Changing an antibody Fv against a Mesorhizobium DUF1287 protein

The target was a DUF1287 domain-containing protein from an unclassified Mesorhizobium: MRTSTTAGCPISPCSSNGGGASLAVSDDPADYQPGDLVTQMLPGNLTHIAIVSTNRSTEAPERPLVIHNIGRGAREEDTLFVFRRTGHFRFAPA

The starting Fv, with heavy chain (HC) and light chain (LC) each numbered sequentially: VH: EVQLQQSGPELVKPGASVKMSCKASGYTFTKVAINWVKQSHGKSLEWIGRIIPKNDKTFYNQKFKGKATLTVDKSSRTAHMELRSLTSADSALYFCVRVDYLTGRSTVYWGQGTTVTVSS VL: DILLTQSPAILSVSPGERVSFSCRASQSIDMFLHWYQQRTNGSPRLVIKYASILESGIPSRFSGSGSGTDFTLSINSVESEDIADYYCQQPDDGPRTFGGGTKLEIK

Folding the sequences together gives this model.
């Protein structure tokens, strides 16, 4: 699964990698790579999507920052492990 | 258990410098930055800056550039802050702080503080 | 710098009462506001992070609300161990700033 183009593949068993685009929701920062999508539950049961950044936390450099828009335009924040993660997805071209 | 043990109180004269320490234990020292915070006379807290032990990268509040210098000694898992050109305005309680936003445990650990008294 | 204004300077309440602490930011900070407790002769302790998330180990009688510029910390039934100074703090590095504090007294 992904947000990119998958020609002729509307919903279910298009690819043997259909489940392979979904990754475990890990507590290990090393499992998150730039460009990954992460879904999180904000306070008030609000779900949002964040993109794992190439930039890293200045509090804990092993942790990537995320890019998200939660009200004031796209912002880069150290919130990957702050809000409860509900999904982790990697968009693989091959 | 994460612990930050700070050096003892300092009584110093105006114009002098002081260097205080913050010894970390209970976690991998190089993985998490050490922040420094000033508390004057039980009043509002002021962020001084932080240092990343892995690469010695520092970030300072502009107010404290030229006043504070942050360093680390990785072999002893100790962070240091030096304050130069001391005045009575520098008399305060100084904390080292570890901030890490991991769920399921306390995310912020403070040292016990180092009191600096600048006296003529 | 982002100025955080806390009011009132002192809150005096009876045990078991509900109390609310106010923090106002000079510009919008979304939900990026933390609340700290500092007991006499103690180090600050994080109570609420990101406006409304309870820190691990903090009693459930504490809660936080607000977004933008107006934030509230609440204790729904004050206990004697809650006697302390309370500070709000915003974590933006340009620079990080704290409010001036509100002292909680119990009578």
């Amino acid at each position: 699964m992904r947000t990119s183009t998958t020609a002729g593949c509307p919903i279910s068993p298009c690819s043997s990698n259909g489940g392979g685009a979904s990754l475990a929701v890990s507590d290990d920062p090393a499992d998150y790579q730039p460009g990954d999508l992460v879904t999180q539950m904000l306070p008030g049961n609000l779900t949002h999507i964040a993109i794992v950044s190439t930039n890293r936390s200045t509090e804990a450099p092993e942790r990537p920052l995320v890019i998200h828009n939660i009200g004031r335009g796209a912002r880069e924040e150290d919130t990957l492990f702050v809000f409860r993660r509900t999904g982790h997805f990697r968009f693989a071209p091959a | 258990e994460v612990q930050l043990q700070q050096s003892g109180p300092e009584l110093v004269k105006p114009g002098a410098s002081v260097k205080m320490s913050c010894k970390a234990s209970g976690y991998t020292f190089t993985k998490v930055a050490i922040n420094w915070v000033k508390q004057s006379h039980g009043k509002s807290l002021e962020w001084i800056g932080r240092i990343i032990p892995k690469n010695d990268k520092t970030f300072y509040n502009q107010k404290f550039k030229g006043k504070a210098t942050l360093t680390v000694d990785k072999s002893s898992r100790t962070a240091h802050m030096e304050l130069r050109s001391l005045t009575s305005a520098d008399s305060a309680l100084y904390f080292c702080v570890r901030v890490d936003y991991l769920t399921g445990r306390s995310t912020v650990y403070w040292g016990q503080g180092t009191t600096v008294t600048v006296s003529s | 710098d982002i100025l955080l204004t806390q009011s009132p300077a002192i809150l005096s309440v009876s045990p078991g009462e509900r109390v609310s602490f106010s923090c106002r930011a000079s510009q919008s900070i979304d939900m990026f506001l933390h609340w700290y407790q500092q007991r006499t002769n103690g180090s600050p302790r994080l109570v609420i992070k990101y406006a409304s998330i309870l820190e691990s180990g903090i009693p459930s009688r504490f809660s936080g609300s607000g977004s933008g510029t107006d934030f509230t910390l609440s204790i729904n039934s004050v206990e004697s161990e809650d006697i302390a100074d309370y500070y709000c703090q915003q974590p933006d590095d340009g620079p990080r700033t704290f409010g001036g504090g509100t002292k909680l007294e119990i009578k």

All structures and effects were computed by comparing predicted interfaces, and none was measured.

The first variant put aspartate in place of HC Asn35, which hydrogen-bonded to target Glu59, and arginine in place of LC Tyr50, which lay against target Thr79, Val82 and Phe83. It was predicted to rank far below the parent sequence, and no reliable bound arrangement emerged. Aspartate could have repelled Glu59, and arginine may have suited the largely nonpolar patch poorly.

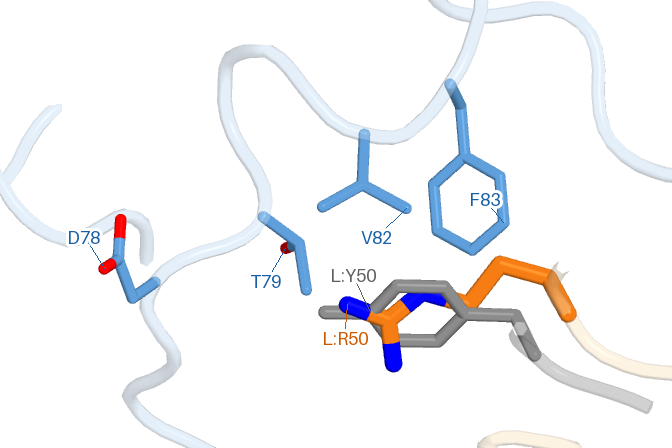
Arginine in place of LC Tyr50 near target Thr79, Val82 and Phe83, with the old side chain gray, the new one orange and target residues blue. In every panel, a dashed line is a polar contact in that particular model; some don't hold up in repeat predictions, and the text doesn't count them.

Next, histidine replaced HC Phe59, which touched target Thr58, and alanine replaced LC Met31, which touched target Ile70 and Phe83. Predicted affinity fell. Neither new residue kept a consistent contact, and HC Arg50 and LC Ile53 each lost some packing. Smaller side chains probably left these surfaces less well covered.

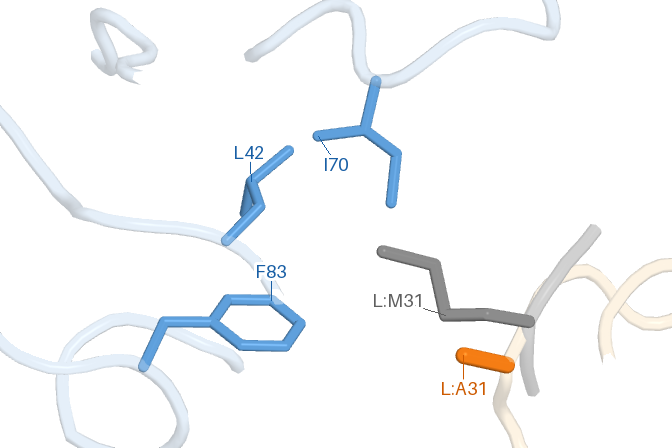
Alanine in place of LC Met31, with target Leu42, Ile70 and Phe83.

Another variant had tyrosine in place of HC Val32, which grazed target Glu59, and arginine in place of HC Leu102, a CDR-H3 residue with no regular contact. In the model it outbound the parent sequence, and both changes were carried forward. Tyr32 rested on target Ala60, while Arg102 lay against target Phe81 and hydrogen-bonded to the backbone of target Asp27. HC Thr103 gained a bond to the target Val82 backbone, though HC Tyr101 lost its packing there. Longer side chains seemed to have brought two idle positions within reach of the target.

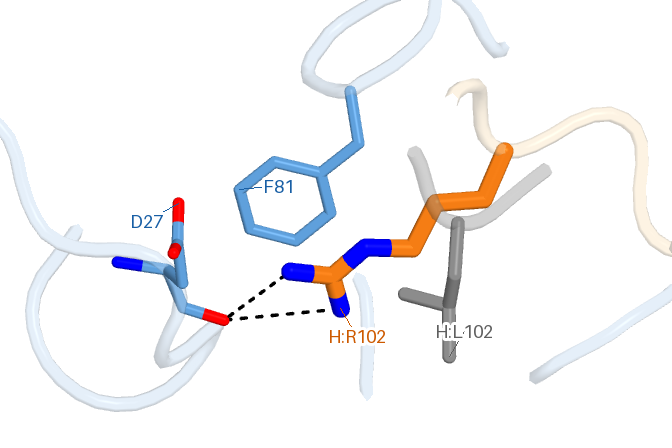
Arginine in place of HC Leu102, with target Asp27 and Phe81.

Arginine then replaced HC Ala33, which sat against target Glu59 and shared a backbone hydrogen bond with it, and tryptophan replaced LC Ser28, which only brushed target Arg72. The modelled complex seemed far more loosely bound, with no trustworthy placement of the Fv. Two backbones this close leave little space, so arginine may have been too large despite its complementary charge. The tryptophan could also have contributed.

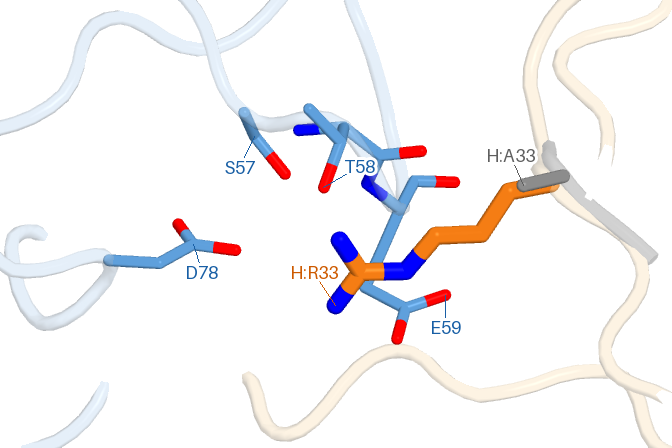
Arginine in place of HC Ala33, laid onto the parent sequence's pose, with target Ser57, Thr58 and Glu59.

On the light chain, tyrosine replaced LC Phe32, which lay against target Ile70 and Glu77, and aspartate replaced LC Ser52, at the fringe of target Pro43. The computed effect on binding was about neutral, so neither was kept. Tyr32 stayed on Glu77 and hydrogen-bonded to target His68 but left Ile70, while Asp52 settled against Pro43. The gains and losses may have cancelled.

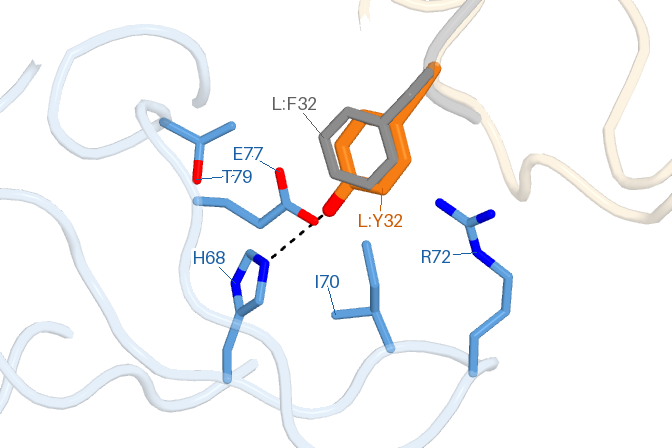
Tyrosine in place of LC Phe32, with target His68, Ile70 and Glu77.

The next variant put asparagine in place of LC Ser28, beside target Arg72, and tyrosine in place of LC Arg96, which formed a salt bridge with target Glu59. It was expected to bind no differently from the parent sequence. Residue 28 packed against Arg72 and bonded to it through its own backbone, and Tyr96 hydrogen-bonded to Glu59. A neutral donor could apparently stand in for this salt bridge, unless the asparagine masked a loss.

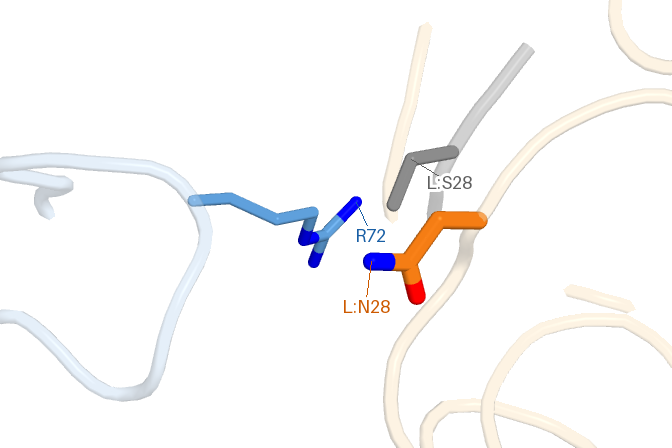
Asparagine in place of LC Ser28, with target Arg72.

In CDR-H3, isoleucine replaced HC Val99, which touched target Glu59, and aspartate replaced HC Thr103, which hydrogen-bonded to the backbones of target Phe81 and Val82. The prediction ranked this variant alongside the parent sequence. Ile99 still touched Glu59, and Asp103 kept only the backbone-to-backbone bond with Phe81. HC Arg102 lost its bond to target Asp27 and lay near the like charge of target Arg63. Either these losses were cheap or the larger isoleucine offset them.

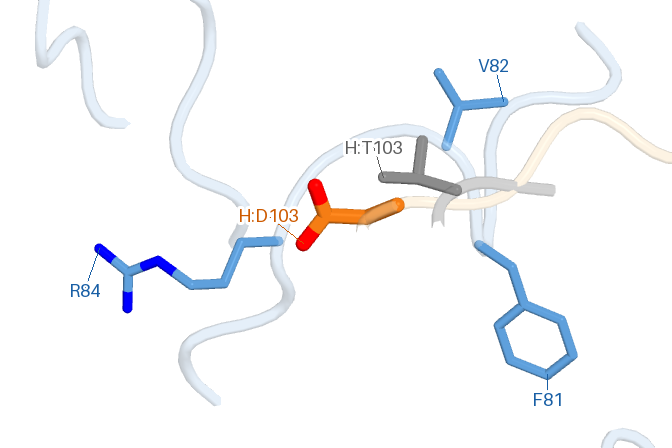
Aspartate in place of HC Thr103, with target Phe81, Val82 and Arg84.

Leucine in place of HC Phe59, the residue over target Thr58, was paired with isoleucine in place of HC Thr103, beside target Phe81 and Val82. Predicted affinity dropped sharply. Leu59 made no lasting contact, and Ile103, lacking a hydroxyl, lost the bond to Val82. HC Arg50 also lost its salt bridge to target Glu59, and HC Ile52 came off target Pro61. Both replacements of HC Phe59 had now coincided with a weaker hold by Arg50, suggesting that the phenyl ring helped seat this target loop.

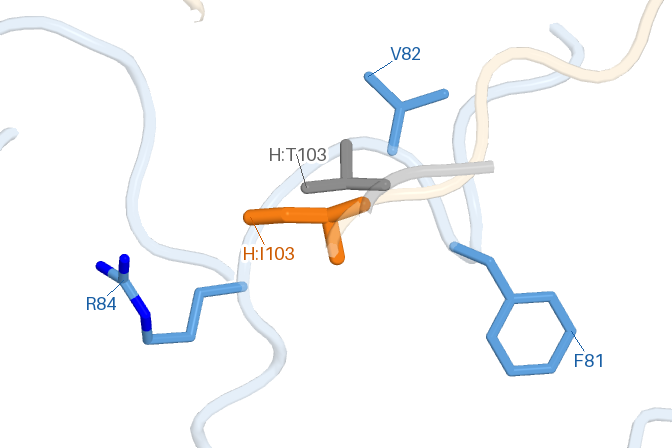
Isoleucine in place of HC Thr103, with target Phe81, Val82 and Arg84.

Arginine then took the place of HC Asn35, the hydrogen-bond partner of target Glu59, and phenylalanine that of HC Tyr101, now only skimming target Val82. The modelled binder badly underperformed the parent sequence. Phe101 remained peripheral. Arg35 did form a salt bridge with Glu59, but HC Arg50 lost its own, along with its hydrogen bond to target Thr58, and HC Ile52 slipped off Thr58. A long new cation probably crowded a site that already held two arginines.

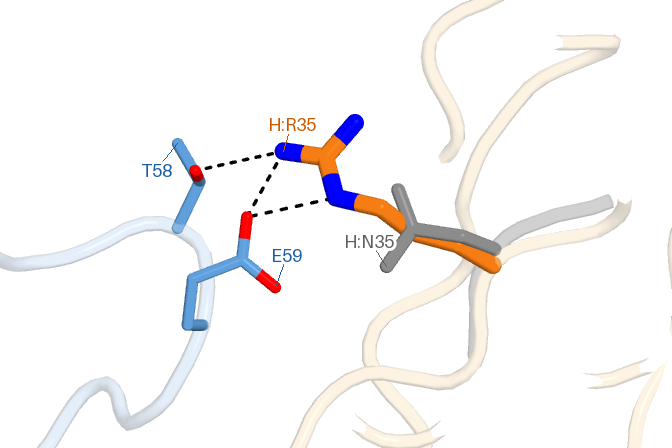
Arginine in place of HC Asn35, with target Thr58 and Glu59.

Another variant put tryptophan in place of HC Asp100, which made a salt bridge with target Arg63, and glutamine in place of LC Phe32, over target Ile70 and Glu77. The predicted complex seemed about as tightly bound as before. Trp100 lay against Arg63 and target Phe81, and Gln32 hydrogen-bonded to Glu77. HC Thr103 gained bonds to the target backbone, while HC Val99 lost target Glu59 and HC Arg102 lost target Asp27. This looked like an even exchange of contacts.

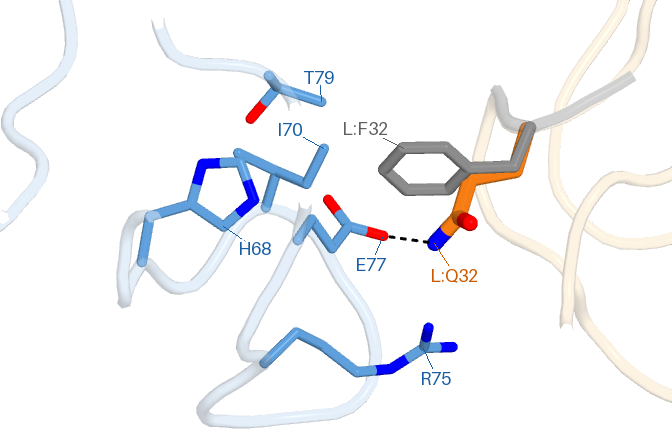
Glutamine in place of LC Phe32, with target Ile70, Glu77 and Thr79.

Tyrosine replaced HC Ala33, pressed against target Glu59, and lysine replaced HC Arg50, which hydrogen-bonded to target Thr58, formed a salt bridge with Glu59 and packed against both. The computed effect was strongly unfavorable, and the model found no convincing way to dock the pair. Bulk at position 33 was again a plausible cause. Lysine also lacks the broad guanidinium group that lets arginine engage two neighbors at once.

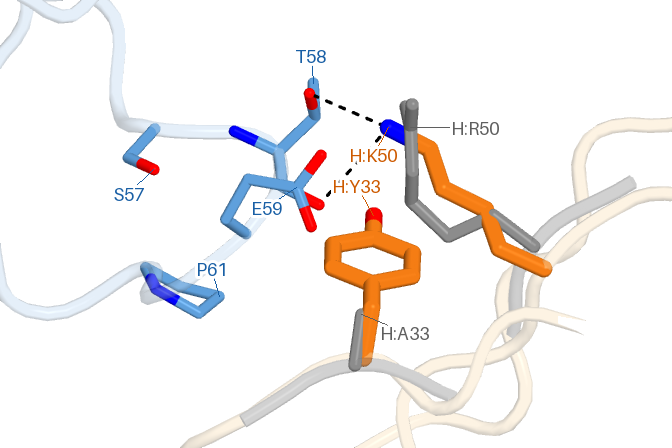
Lysine in place of HC Arg50 and tyrosine in place of HC Ala33, with target Thr58, Glu59 and Pro61.

Isoleucine in place of HC Val99, against target Glu59, came up again, now with leucine in place of HC Arg102, which touched target Phe81 and the Asp27 backbone. This variant was expected to bind worse. Ile99 kept its contact, and Leu102 reached Phe81 but could not bond to Asp27. Losing arginine was the likelier cause, although that bond had disappeared in other variants without a net cost and so could not be the whole explanation.

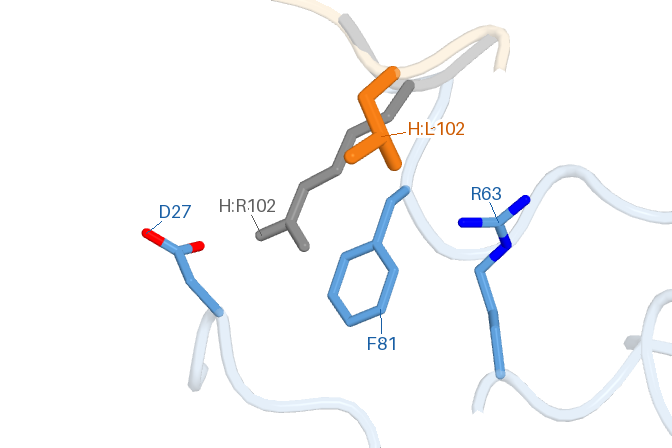
Leucine in place of HC Arg102, with target Asp27, Arg63 and Phe81.

Arginine replaced HC Lys31, the salt-bridge partner of target Glu62, and lysine replaced LC Arg96, a salt-bridge partner of target Glu59. The variant was predicted to rank level with the parent sequence. Both bridges survived, suggesting that either cation could reach these glutamates.

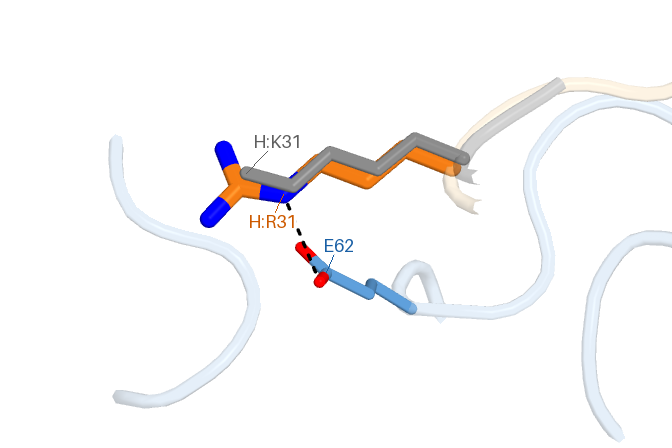
Arginine in place of HC Lys31, with target Glu62.

The next pairing was isoleucine in place of HC Val99, on target Glu59, and asparagine in place of LC Phe32, on target Ile70 and Glu77. Predicted affinity rose, and this variant became the parent sequence. Ile99 stayed against Glu59, and Asn32 hydrogen-bonded to Glu77, although LC Asp30 now sat near that same negative charge. A short amide may have suited the carboxylate better than a phenyl ring did. Glutamine had made the same bond with no net gain, however, and neither change was tested alone.

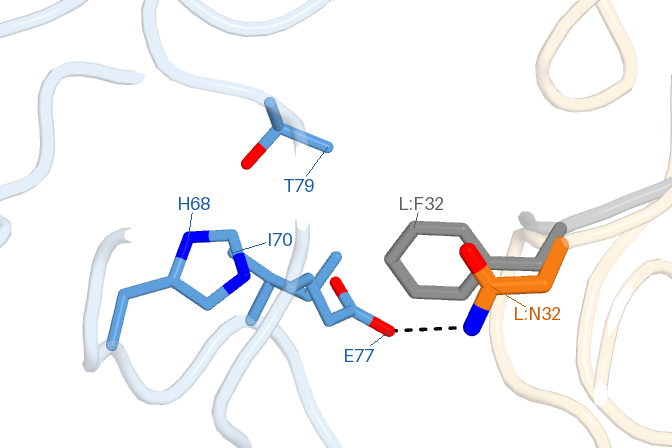
Asparagine in place of LC Phe32, with target Ile70, Glu77 and Thr79.

Lysine then replaced HC Thr103, which bonded to the target Phe81 and Val82 backbones and packed on Val82, while leucine replaced LC Met31, which touched target Phe83. In the model, the binder underperformed the new parent sequence. Lys103 kept the Phe81 bond and the packing but lost the Val82 bond, and Leu31 only grazed target Pro43 and Phe83. Both changes gave up a contact, so either could have been responsible.

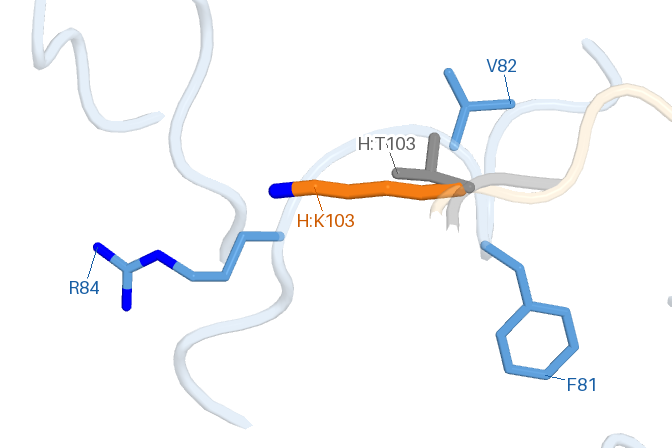
Lysine in place of HC Thr103, with target Phe81, Val82 and Arg84.

Lysine in place of HC Thr103, along target Phe81 and Val82, was also combined with threonine in place of HC Pro53, which had no stable target contact. The modelled complex seemed more loosely bound. Thr53 stayed clear of the target, and Lys103 retained only the Phe81 bond. HC Ile52 lost target Pro61 and LC Tyr50 lost target Phe83, so removing the proline may also have unsettled CDR-H2 and the overall fit.

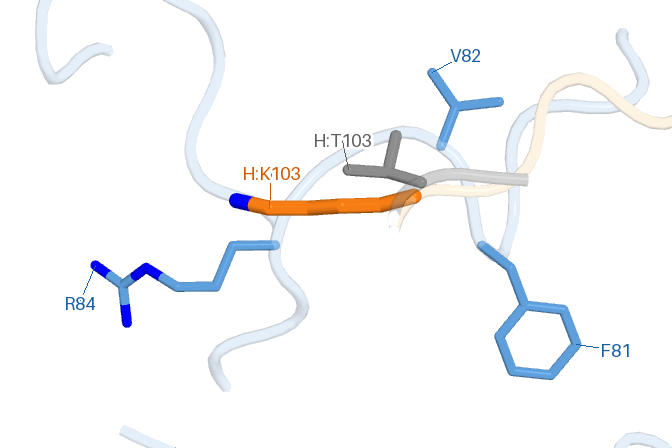
Lysine in place of HC Thr103, shown beside target Phe81, Val82 and Arg84.

In a further variant, lysine in place of HC Thr103 accompanied serine in place of LC Asp93, which made only glancing contact with target Thr58. The computed effect was unfavorable. Ser93 merely brushed target Arg72. Lys103 again lacked the Val82 bond and now lay against target Arg84, another positive residue. With the light-chain change so peripheral, lysine was the stronger suspect.

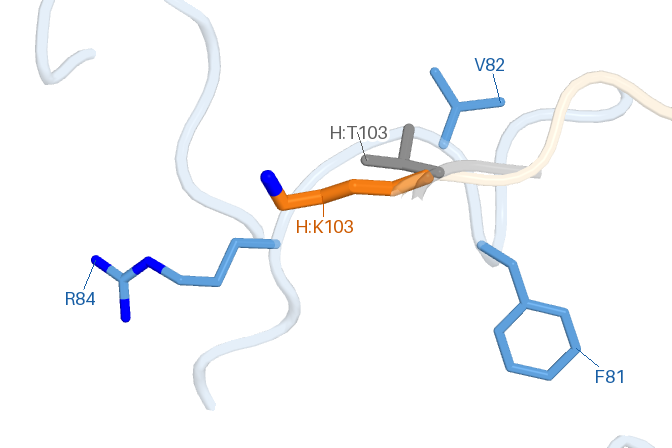
Lysine in place of HC Thr103, near target Phe81, Val82 and Arg84.

Methionine in place of LC Ile53, which touched target Phe83, was then paired with the same lysine in place of HC Thr103. The variant was expected to bind worse than the parent sequence. Met53 spread over target Pro43, Val82 and Phe83, but Lys103 missed the Val82 bond and HC Arg102 lost target Asp27. Lysine had now accompanied a decline with four different partners. Since aspartate had lost the same bond without a net penalty, lysine's length or its charge near target Arg84 probably mattered too.

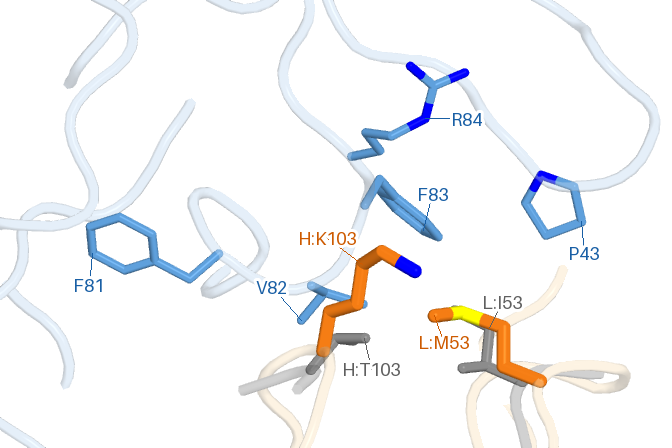
Lysine in place of HC Thr103 and methionine in place of LC Ile53, with target Pro43, Phe81, Val82, Phe83 and Arg84.

The best design overall carried HC Tyr32, Ile99 and Arg102 together with LC Asn32. It was predicted to bind far better than the starting Fv, with moderate confidence in the modelled interface: VH: EVQLQQSGPELVKPGASVKMSCKASGYTFTKYAINWVKQSHGKSLEWIGRIIPKNDKTFYNQKFKGKATLTVDKSSRTAHMELRSLTSADSALYFCVRIDYRTGRSTVYWGQGTTVTVSS VL: DILLTQSPAILSVSPGERVSFSCRASQSIDMNLHWYQQRTNGSPRLVIKYASILESGIPSRFSGSGSGTDFTLSINSVESEDIADYYCQQPDDGPRTFGGGTKLEIK

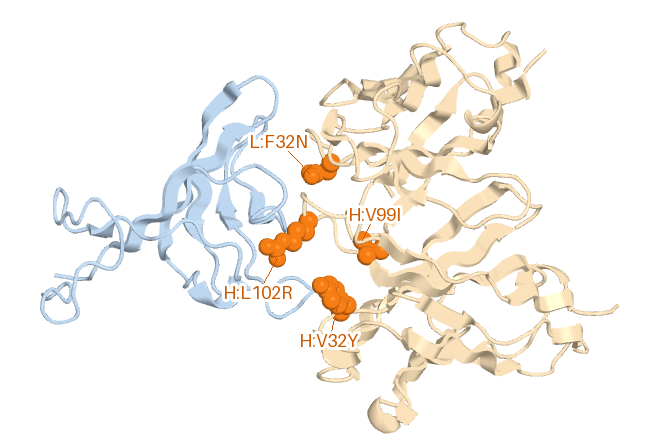
The final complex, with the target pale blue, the binder pale orange and side chains that differ from the start as orange spheres.

The predictions favored, above all, a close fit around the target loop from Thr58 to Arg63. Target Glu59 was held by small HC Ala33, neutral HC Asn35 and HC Arg50, with HC Ile99 alongside and a cation or hydrogen-bond donor at LC 96. HC Phe59 and Ile52 covered target Thr58, HC Tyr32 covered target Ala60, and either cation at HC 31 served target Glu62. Target Arg63 accepted aspartate or tryptophan at HC 100.

Along target Phe81 to Phe83, the models favored arginine at HC 102, a small hydrogen-bonding threonine at HC 103, and nonpolar cover from LC Met31, Tyr50 and Ile53. A short amide at LC 32 suited target Glu77. The changes to avoid, as far as paired changes could show, were bulk at HC 33, either charge at HC 35, lysine at HC 103, and the loss of HC Arg50, HC Phe59 or the light chain's packing on target Phe83.